A binder for this site on Gluconobacter phosphoglycerate mutase faces a mixed chemical problem. It must cover a patch of aromatic and aliphatic side chains while accommodating the lysines, arginines, aspartates and serines around it, which are costly to remove from water without a partner. Every structure and every effect on binding described here is predicted by computation, not measured.

Target sequence: MKLFCFALPSLPSSKRSIFPPKGELHDMASTEPAFWPKSLPILTGRAADVAWIEAYSKCAVTVDERLRGRDYGDWCGQSLKALSPGSLSEWMTDPNFSPPSGESQKGMYVRLAEWLSDIRDAKKSVILGVDPDVVRGLVLLAMGLNAEAAGKLDILPQSWNVLSFYRTWRVQALSVPANRITSEIIFGSESDR

Starting minibinder, 63 residues: MSRKRVPRVDLSFDQVVRLVVAALQEAEKIAKGGDPAEAERQLDRFERRLAAAQDGIEEPPDE

Predicted complex (target, then binder):
């Protein structure tokens, strides 16, 4: 089975160095052309992602809230400059740190690990349209790593990332820009590639 | 001189936070070294460059 993970575009607030508000919508004008396969179910983590993915893929999308990005809690809507460099560093590097009323990176990885186990046991190939941070979590968990490794991997927005499971997880593609790919490189092969 | 278009750099939120933290730390060092006005100028320059990169506009060189 394979997971075809599309890392969603950055949210408008992120581009302005602001913690994304809850439910922030994607900028529809920021989409880049990309091939999107039509034969697999598509999942996302937020209701707010659905319109962008449906417009781009021309396919229906199902929400599974376990696939949402990290909850920033009371930091939502705040400028990064309004927070101290020390608080921001702690947020980035301490997997147990939670913004007030928010989610720790470890907590996010727990729910992603549960989701990953369920989809592996179902042996069902799917397409994901999710935040780059979620793609990173799934990749690291598939490699037997955890939240402590998060600072070692970047996932480019608007990229394809492919995981496969046959006896073990494998990373078959990582941060491949969507606007530079033919479908055959990522999707034209047997499901086990 | 007119600005030219360059490919957009779409950064993840974590990448943005990392860049902002580094810029804030550098500005703090400059301000503690006795030049808070230069610290502010460097933060303003950083913010302009970050916004331009994400909009696909090349920032003019500082001169």
């Amino acid at each position: 089975m394979k997971l075809f993970c599309f890392a969603l575009p950055s949210l408008p607030s992120s581009k302005r160095s602001i913690f994304p508000p809850k439910g922030e919508l994607h900028d529809m004008a920021s989409t880049e052309p990309a091939f999107w396969p039509k034969s697999l179910p598509i999942l996302t983590g937020r209701a707010a992602d659905v319109a962008w993915i449906e417009a781009y893929s021309k396919c229906a999308v199902t929400v599974d809230e376990r696939l949402r990005g990290r909850d920033y809690g009371d930091w939502c809507g705040q400028s990064l400059k309004a927070l101290s460099p020390g608080s921001l560093s702690e947020w980035m590097t301490d997997p147990n740190f939670s913004p007030p009323s928010g989610e720790s990176q470890k907590g996010m990885y727990v729910r992603l690990a549960e989701w990953l186990s369920d989809i592996r046991d179902a042996k069902k190939s799917v397409i994901l349209g999710v935040d780059p941070d979620v793609v990173r979590g799934l990749v690291l968990l598939a490699m037997g790593l955890n939240a402590e490794a998060a600072g070692k991997l970047d996932i480019l927005p608007q990229s394809w990332n492919v995981l496969s499971f046959y006896r073990t997880w494998r990373v078959q593609a990582l941060s491949v820009p969507a606007n530079r790919i033919t479908s055959e490189i990522i999707f034209g092969s047997e499901s086990d590639r | 001189m007119s600005r030219k278009r360059v490919p957009r750099v779409d950064l993840s939120f974590d990448q943005v936070v990392r860049l902002v933290v580094a810029a804030l730390q550098e500005a703090e060092k400059i301000a503690k070294g006795g030049d808070p006005a230069e610290a502010e100028r460097q933060l303003d320059r950083f913010e302009r460059r970050l916004a331009a990169a994400q909009d696909g506009i090349e920032e003019p060189p500082d001169e």

The binder's first helix lays Phe13, Val17, Val20, Val21 and Leu24 against the nonpolar patch. The preceding loop and the second helix make mostly polar contacts. Each trial mutates the reference, meaning the best design so far, which is initially the starting binder.

## Trial 1: Positions 11 and 50

Q: The binder's loop residue Leu11 hydrogen-bonds through its backbone to target Ser10, while Leu50 in the second helix grazes target Ser17. What do Leu11→Asp and Leu50→Ser do?

A: The variant ranks lower. Asp11 keeps the backbone bond and Ser50 makes no lasting contact, but binder Asp10 loses its hold on target Ser10, Pro157 and Gln158. Adjacent negative charges may unsettle the loop, though either mutation could be responsible.

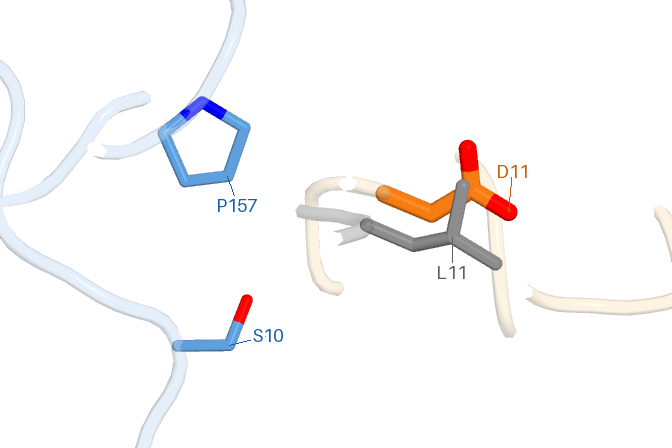
Leu11→Asp beside target Ser10 and Pro157, with the old side chain gray, the new one orange and target residues blue. These views use one predicted model apiece and draw its polar contacts as dashes; the description keeps to bonds found in a majority of the models.

## Trial 2: Positions 21 and 24

Q: In the first helix, Val21 rests against target Leu88 and Met92, and Leu24 against target Pro85. How do Val21→Leu and Leu24→Met fare?

A: Predicted affinity rises, and this becomes the reference. Leu21 meets target Pro85, Leu88 and Ser89, while Met24 spans target Leu80, Lys81, Pro85 and Leu88. The longer side chains probably cover this largely nonpolar surface more fully, although their contributions cannot be separated.

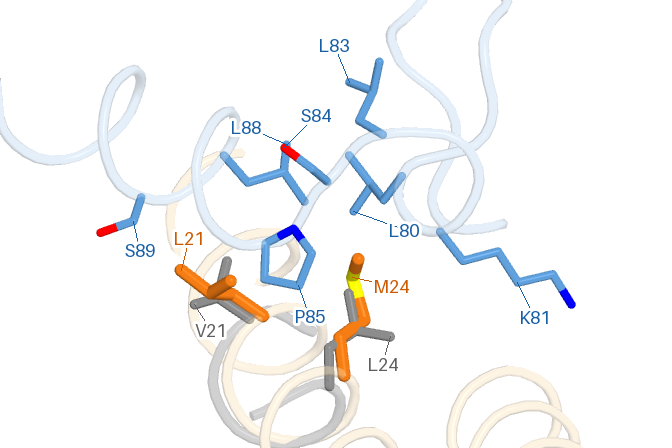
Val21→Leu and Leu24→Met with target Leu80, Lys81, Pro85, Leu88 and Ser89.

## Trial 3: Positions 21 and 28

Q: Binder Leu21 now touches target Pro85, Leu88 and Ser89, and Glu28, further along the helix, only brushes that proline. What follows from Leu21→Trp and Glu28→Val?

A: The design scores below the reference. Trp21 adds contact with target Met92 and a hydrogen bond to the Pro85 backbone, but Val28 has no stable partner and binder Met24 leaves target Leu80. The bulky indole may disturb neighbouring packing, so added contacts need not mean a better fit.

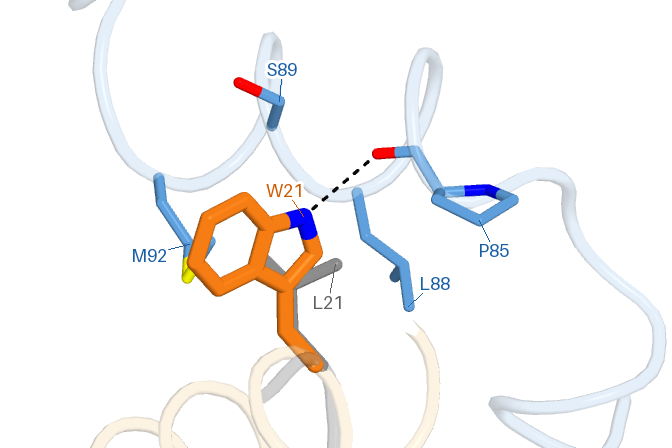
Leu21→Trp with target Pro85, Leu88, Ser89 and Met92.

## Trial 4: Positions 15 and 50

Q: Gln15 in the first helix lies against target Asp154, and binder Leu50 scarcely reaches target Ser17. How does the design respond to Gln15→Ile and Leu50→Arg?

A: It underperforms in silico. Ile15 still touches Asp154, and Arg50 hydrogen-bonds to target Ser17 and the Lys15 backbone. However, binder Phe13 and Met24 both lose target Leu80, and binder Leu11 loses its bond to target Ser10. The new polar bonds may come at the expense of central packing.

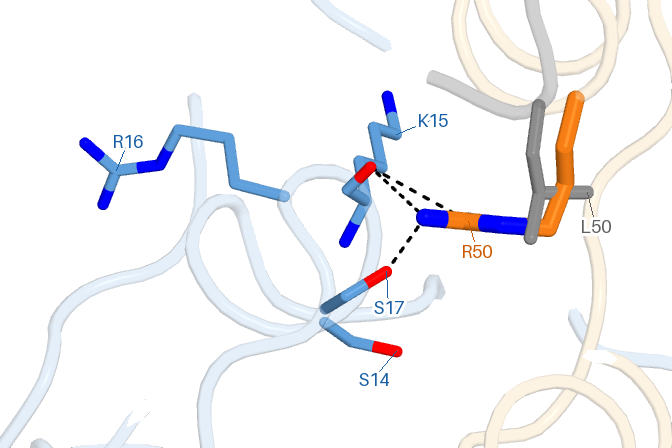
Leu50→Arg with target Ser14, Lys15, Arg16 and Ser17.

## Trial 5: Positions 11 and 54

Q: Binder Leu11 makes its backbone bond to target Ser10. In the second helix, Gln54 leans on target Lys15 and hydrogen-bonds to its backbone. What happens with Leu11→Pro and Gln54→His?

A: The modelled interface deteriorates. Pro11 preserves the Ser10 bond, whereas His54 touches Lys15 without bonding to it. Binder Ser12 and Met24 also lose target Pro132 and Leu80, respectively. Histidine may be unable to reproduce the amide's geometry, or proline may strain the loop.

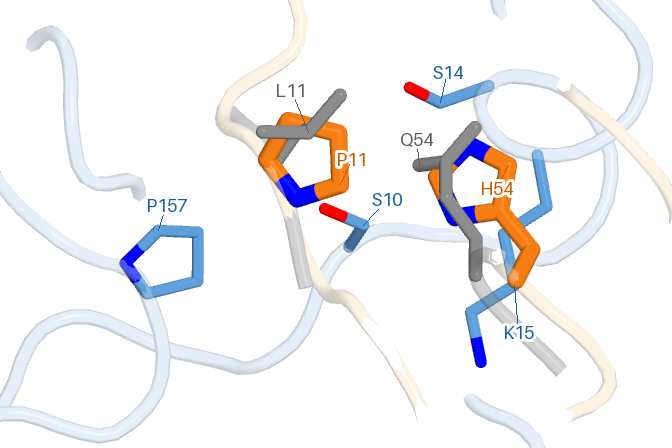
Leu11→Pro and Gln54→His with target Ser10, Ser14, Lys15 and Pro157.

## Trial 6: Positions 8 and 54

Q: The binder's loop residue Arg8 holds a positive charge near target Lys15, the same lysine whose backbone bonds to binder Gln54. Where do Arg8→Met and Gln54→Ser leave the design?

A: Predicted affinity falls. Met8 removes the like-charge pairing and makes no steady contact, while Ser54 touches Lys15 without the hydrogen bond. Serine is probably too short to replace glutamine, a loss that may outweigh any electrostatic relief.

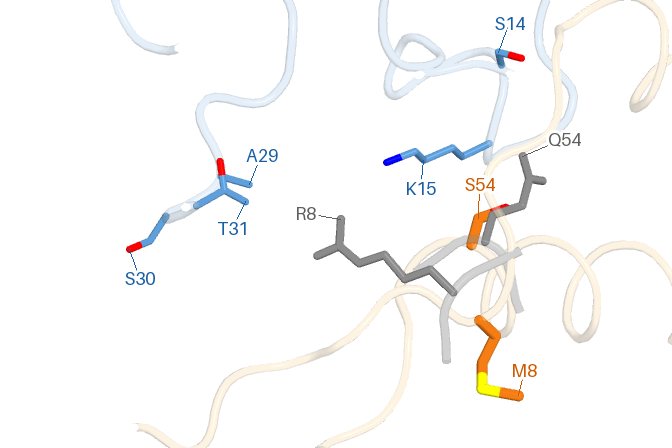
Arg8→Met and Gln54→Ser with target Ser14, Lys15 and Ser30.

## Trial 7: Positions 17 and 18

Q: In the first helix, Val17 nestles among target Leu80, Trp91 and Met92. Its neighbour Arg18 forms a salt bridge with target Asp154 but sits near target Arg136. What is the effect of Val17→Ile and Arg18→Leu?

A: The variant ranks about level, so the reference stays. Ile17 additionally reaches target Phe19, and Leu18 meets Met92. This extra nonpolar contact may offset the loss of the salt bridge and of binder Asp10's bonds to target Ser10 and Gln158.

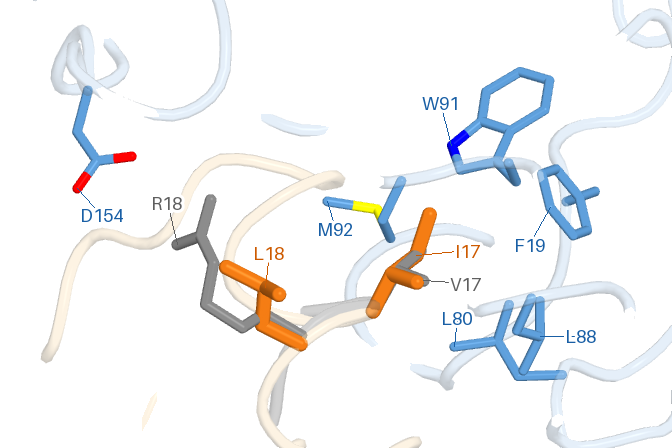
Val17→Ile and Arg18→Leu with target Phe19, Leu80, Trp91, Met92 and Asp154.

## Trial 8: Positions 8 and 10

Q: In the binder's loop, Arg8 sits near target Lys15, while Asp10 hydrogen-bonds to target Ser10 and Gln158 and touches Pro157. How do Arg8→Pro and Asp10→Glu compare?

A: The pair outperforms the reference in silico and is carried forward. Pro8 has no persistent target contact, and Glu10 retains only the Gln158 bond, so added contacts do not explain the gain. Relief of repulsion or a stiffer loop could contribute, but neither mutation is tested alone.

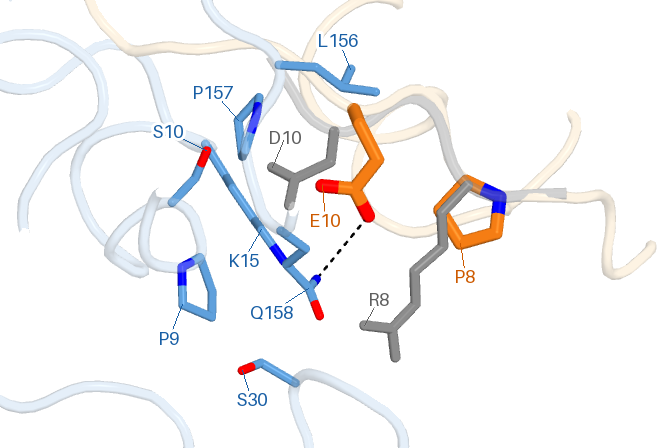
Arg8→Pro and Asp10→Glu with target Ser10, Lys15, Pro157 and Gln158.

## Trial 9: Positions 15 and 18

Q: Binder Gln15 and Arg18 both meet target Asp154, the arginine through a salt bridge. What comes of Gln15→Ile and Arg18→Met?

A: Predicted affinity is essentially unchanged, and neither mutation is kept. Ile15 stays against Asp154, while Met18 only skims target Met92. The lost salt bridge may be balanced by less repulsion from target Arg136 and a new bridge between binder Asp55 and target Lys15.

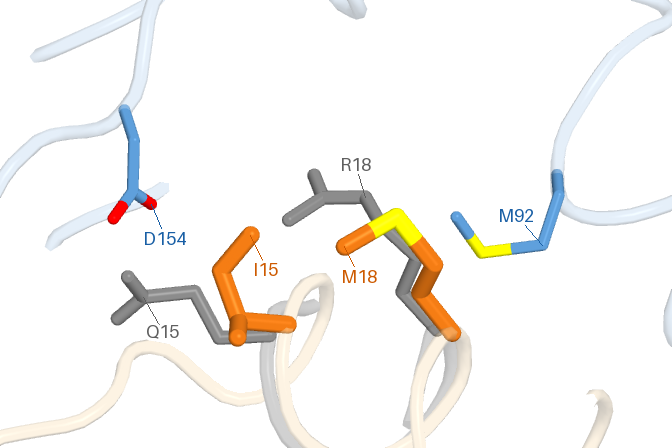
Gln15→Ile and Arg18→Met with target Met92 and Asp154.

## Trial 10: Positions 15 and 47

Q: Binder Gln15 touches target Asp154, and Glu47 in the second helix lies against target Lys81, forming a salt bridge. How do Gln15→Tyr and Glu47→His perform?

A: The design ranks lower. Tyr15 and His47 keep the same neighbours, but the salt bridge disappears. Binder Phe13 loses target Leu80, and binder Met24 loses both Leu80 and Lys81. One or both rings may fit poorly enough to loosen the surrounding packing.

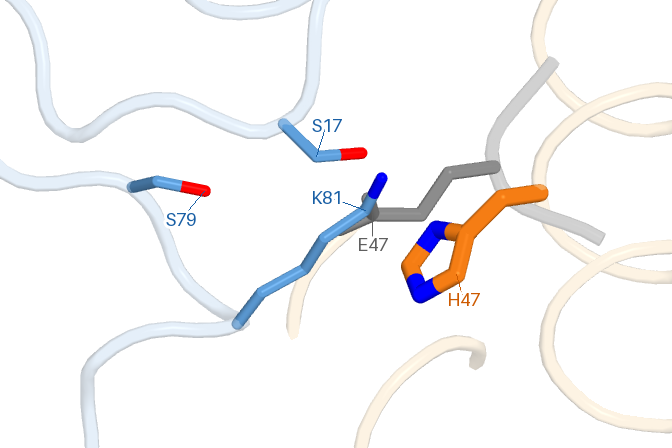
Glu47→His with target Ser17, Ser79 and Lys81.

## Trial 11: Position 47

Q: The reference still pairs Glu47 with target Lys81. What does Glu47→Ile do on its own?

A: The modelled interface improves, giving a new reference. Ile47 contacts target Ser17 as well as Lys81. Binder Ala51 now meets target Arg16 and binder Asp55 bridges to target Lys15, although binder Phe13 loses target Leu80. Isoleucine plausibly suits the hydrocarbon stem of lysine and seats the second helix better, more than repaying the lost charge pair.

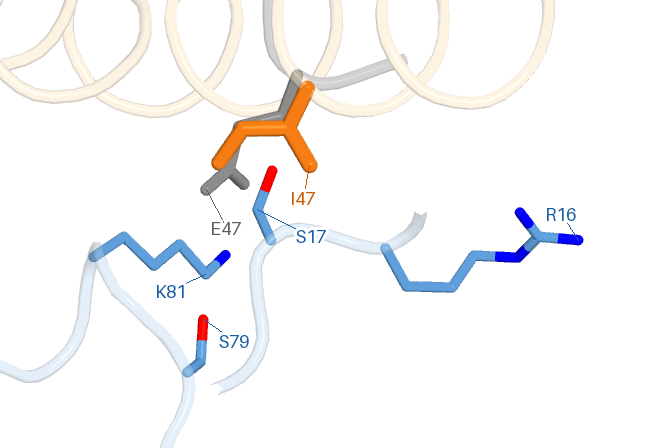
Glu47→Ile with target Arg16, Ser17, Ser79 and Lys81.

## Trial 12: Positions 15 and 17

Q: Binder Gln15 rests on target Asp154, and binder Val17 on target Leu80, Trp91 and Met92. What results from Gln15→Arg and Val17→Phe?

A: The variant scores below the reference. Despite its opposite charge, Arg15 hardly reaches Asp154. Phe17 adds target Phe19 and Leu88, but binder Phe13 loses Trp91 and binder Asp55 loses its bridge to target Lys15. The new ring may crowd Phe13, though the arginine could also carry a cost.

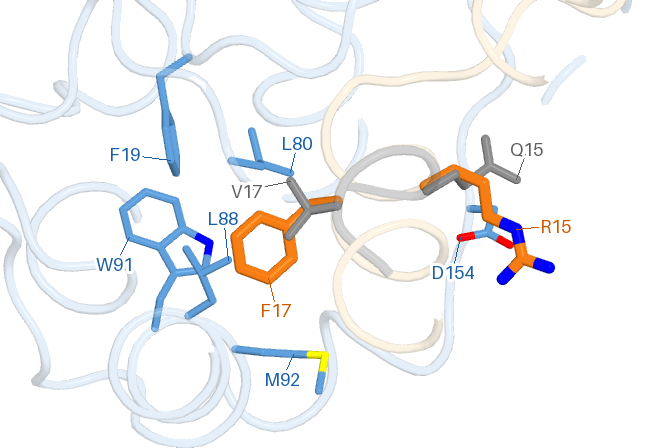
Gln15→Arg and Val17→Phe with target Phe19, Leu88, Trp91 and Asp154.

## Trial 13: Positions 2 and 25

Q: Ser2, near the binder's amino terminus, has no regular target partner, and Gln25 in the first helix just grazes target Pro85. How do Ser2→Lys and Gln25→Ile affect the ranking?

A: It stays about the same, and the reference is retained. Lys2 finds no partner either, and Ile25 remains at the fringe of Pro85. Both positions seem too peripheral for these changes to matter.

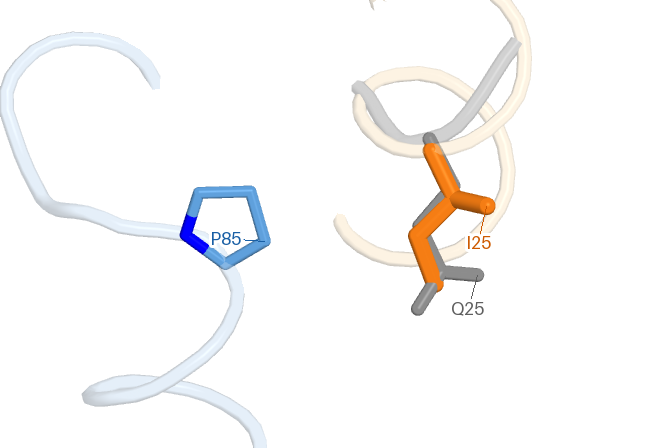
Gln25→Ile beside target Pro85.

## Trial 14: Positions 14 and 21

Q: Asp14 in the first helix touches target Trp91 and bridges to Arg136, close to the target's like-charged Asp133. Binder Leu21 covers target Pro85, Leu88 and Ser89. What do Asp14→Pro and Leu21→Val bring?

A: The design scores on a par with the reference and is not adopted. Pro14 rests against Arg136, and Val21 returns to target Leu88 and Met92. Removing both an attraction and a repulsion may roughly cancel. Met24 may then account for much of the gain in trial 2, unless proline is masking a cost of valine.

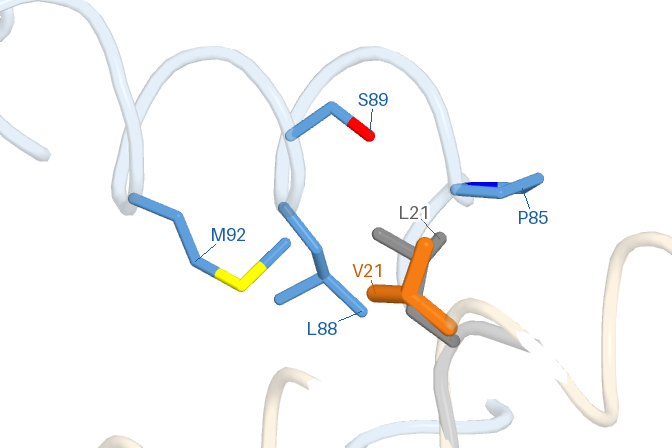
Leu21→Val with target Pro85, Leu88, Ser89 and Met92.

## Trial 15: Positions 15 and 54

Q: Binder Gln15 contacts target Asp154, and binder Gln54 bonds to the backbone of target Lys15. What happens with Gln15→Arg and Gln54→Tyr?

A: Predicted affinity falls sharply. Arg15 makes only a glancing contact with Asp154, and Tyr54 lies against target Ser14 and Lys15 without the hydrogen bond. Target Arg16 loses binder Ala51 and Asp55, and target Ser17 loses binder Val16. Tyrosine may push the second helix out of place. Every Gln54 replacement loses the same bond and ranks lower, though each comes with another mutation.

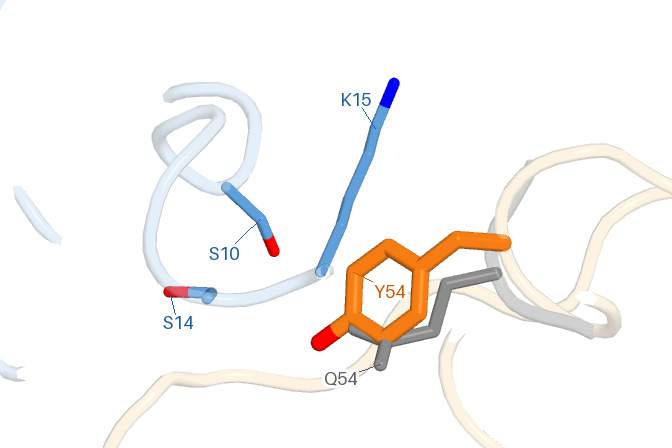
Gln54→Tyr with target Ser10, Ser14 and Lys15.

## What the target wants

The best design is the reference from trial 11, which carries Arg8→Pro, Asp10→Glu, Val21→Leu, Leu24→Met and Glu47→Ile. It ranks far higher than the start, and its interface is predicted with confidence.

Final sequence: MSRKRVPPVELSFDQVVRLVLAAMQEAEKIAKGGDPAEAERQLDRFIRRLAAAQDGIEEPPDE

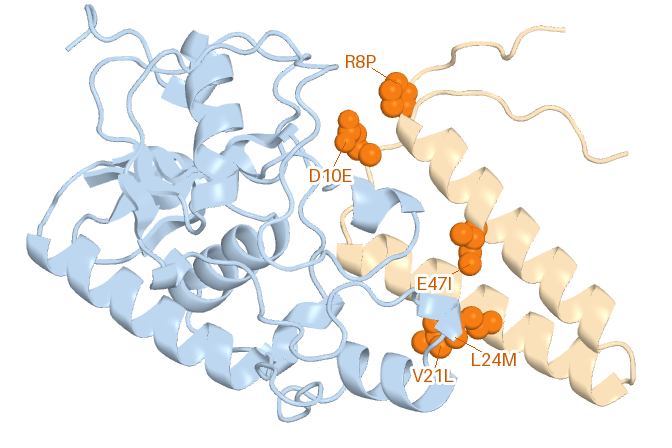
The final complex, with the target pale blue, the binder pale orange and side chains that differ from the start as orange spheres.

The predictions favor a nonpolar face on the binder's first helix. Phe13, never varied, sits among target Ile18, Phe19, Pro20, Tyr72 and Trp91. Binder Val17, Val20, Leu21 and Met24 cover the target surface from Leu80 to Met92 with moderately sized side chains.

On the second helix, they favor isoleucine at 47 and glutamine at 54, whose amide reaches the target backbone. Acidic residues complete this face, with binder Asp44 pairing with target Lys81, and binder Asp55 with target Lys15 and Arg16. In the loop, Pro8 with Glu10 is preferred, while the salt bridges from binder positions 14 and 18 appear replaceable.

The evidence on what to avoid comes from paired mutations and is less certain. It argues against large aromatics at binder positions 17 and 21, aspartate or proline at 11, arginine or tyrosine at 15, polar replacements at 50, and especially giving up the hydrogen bond made by Gln54.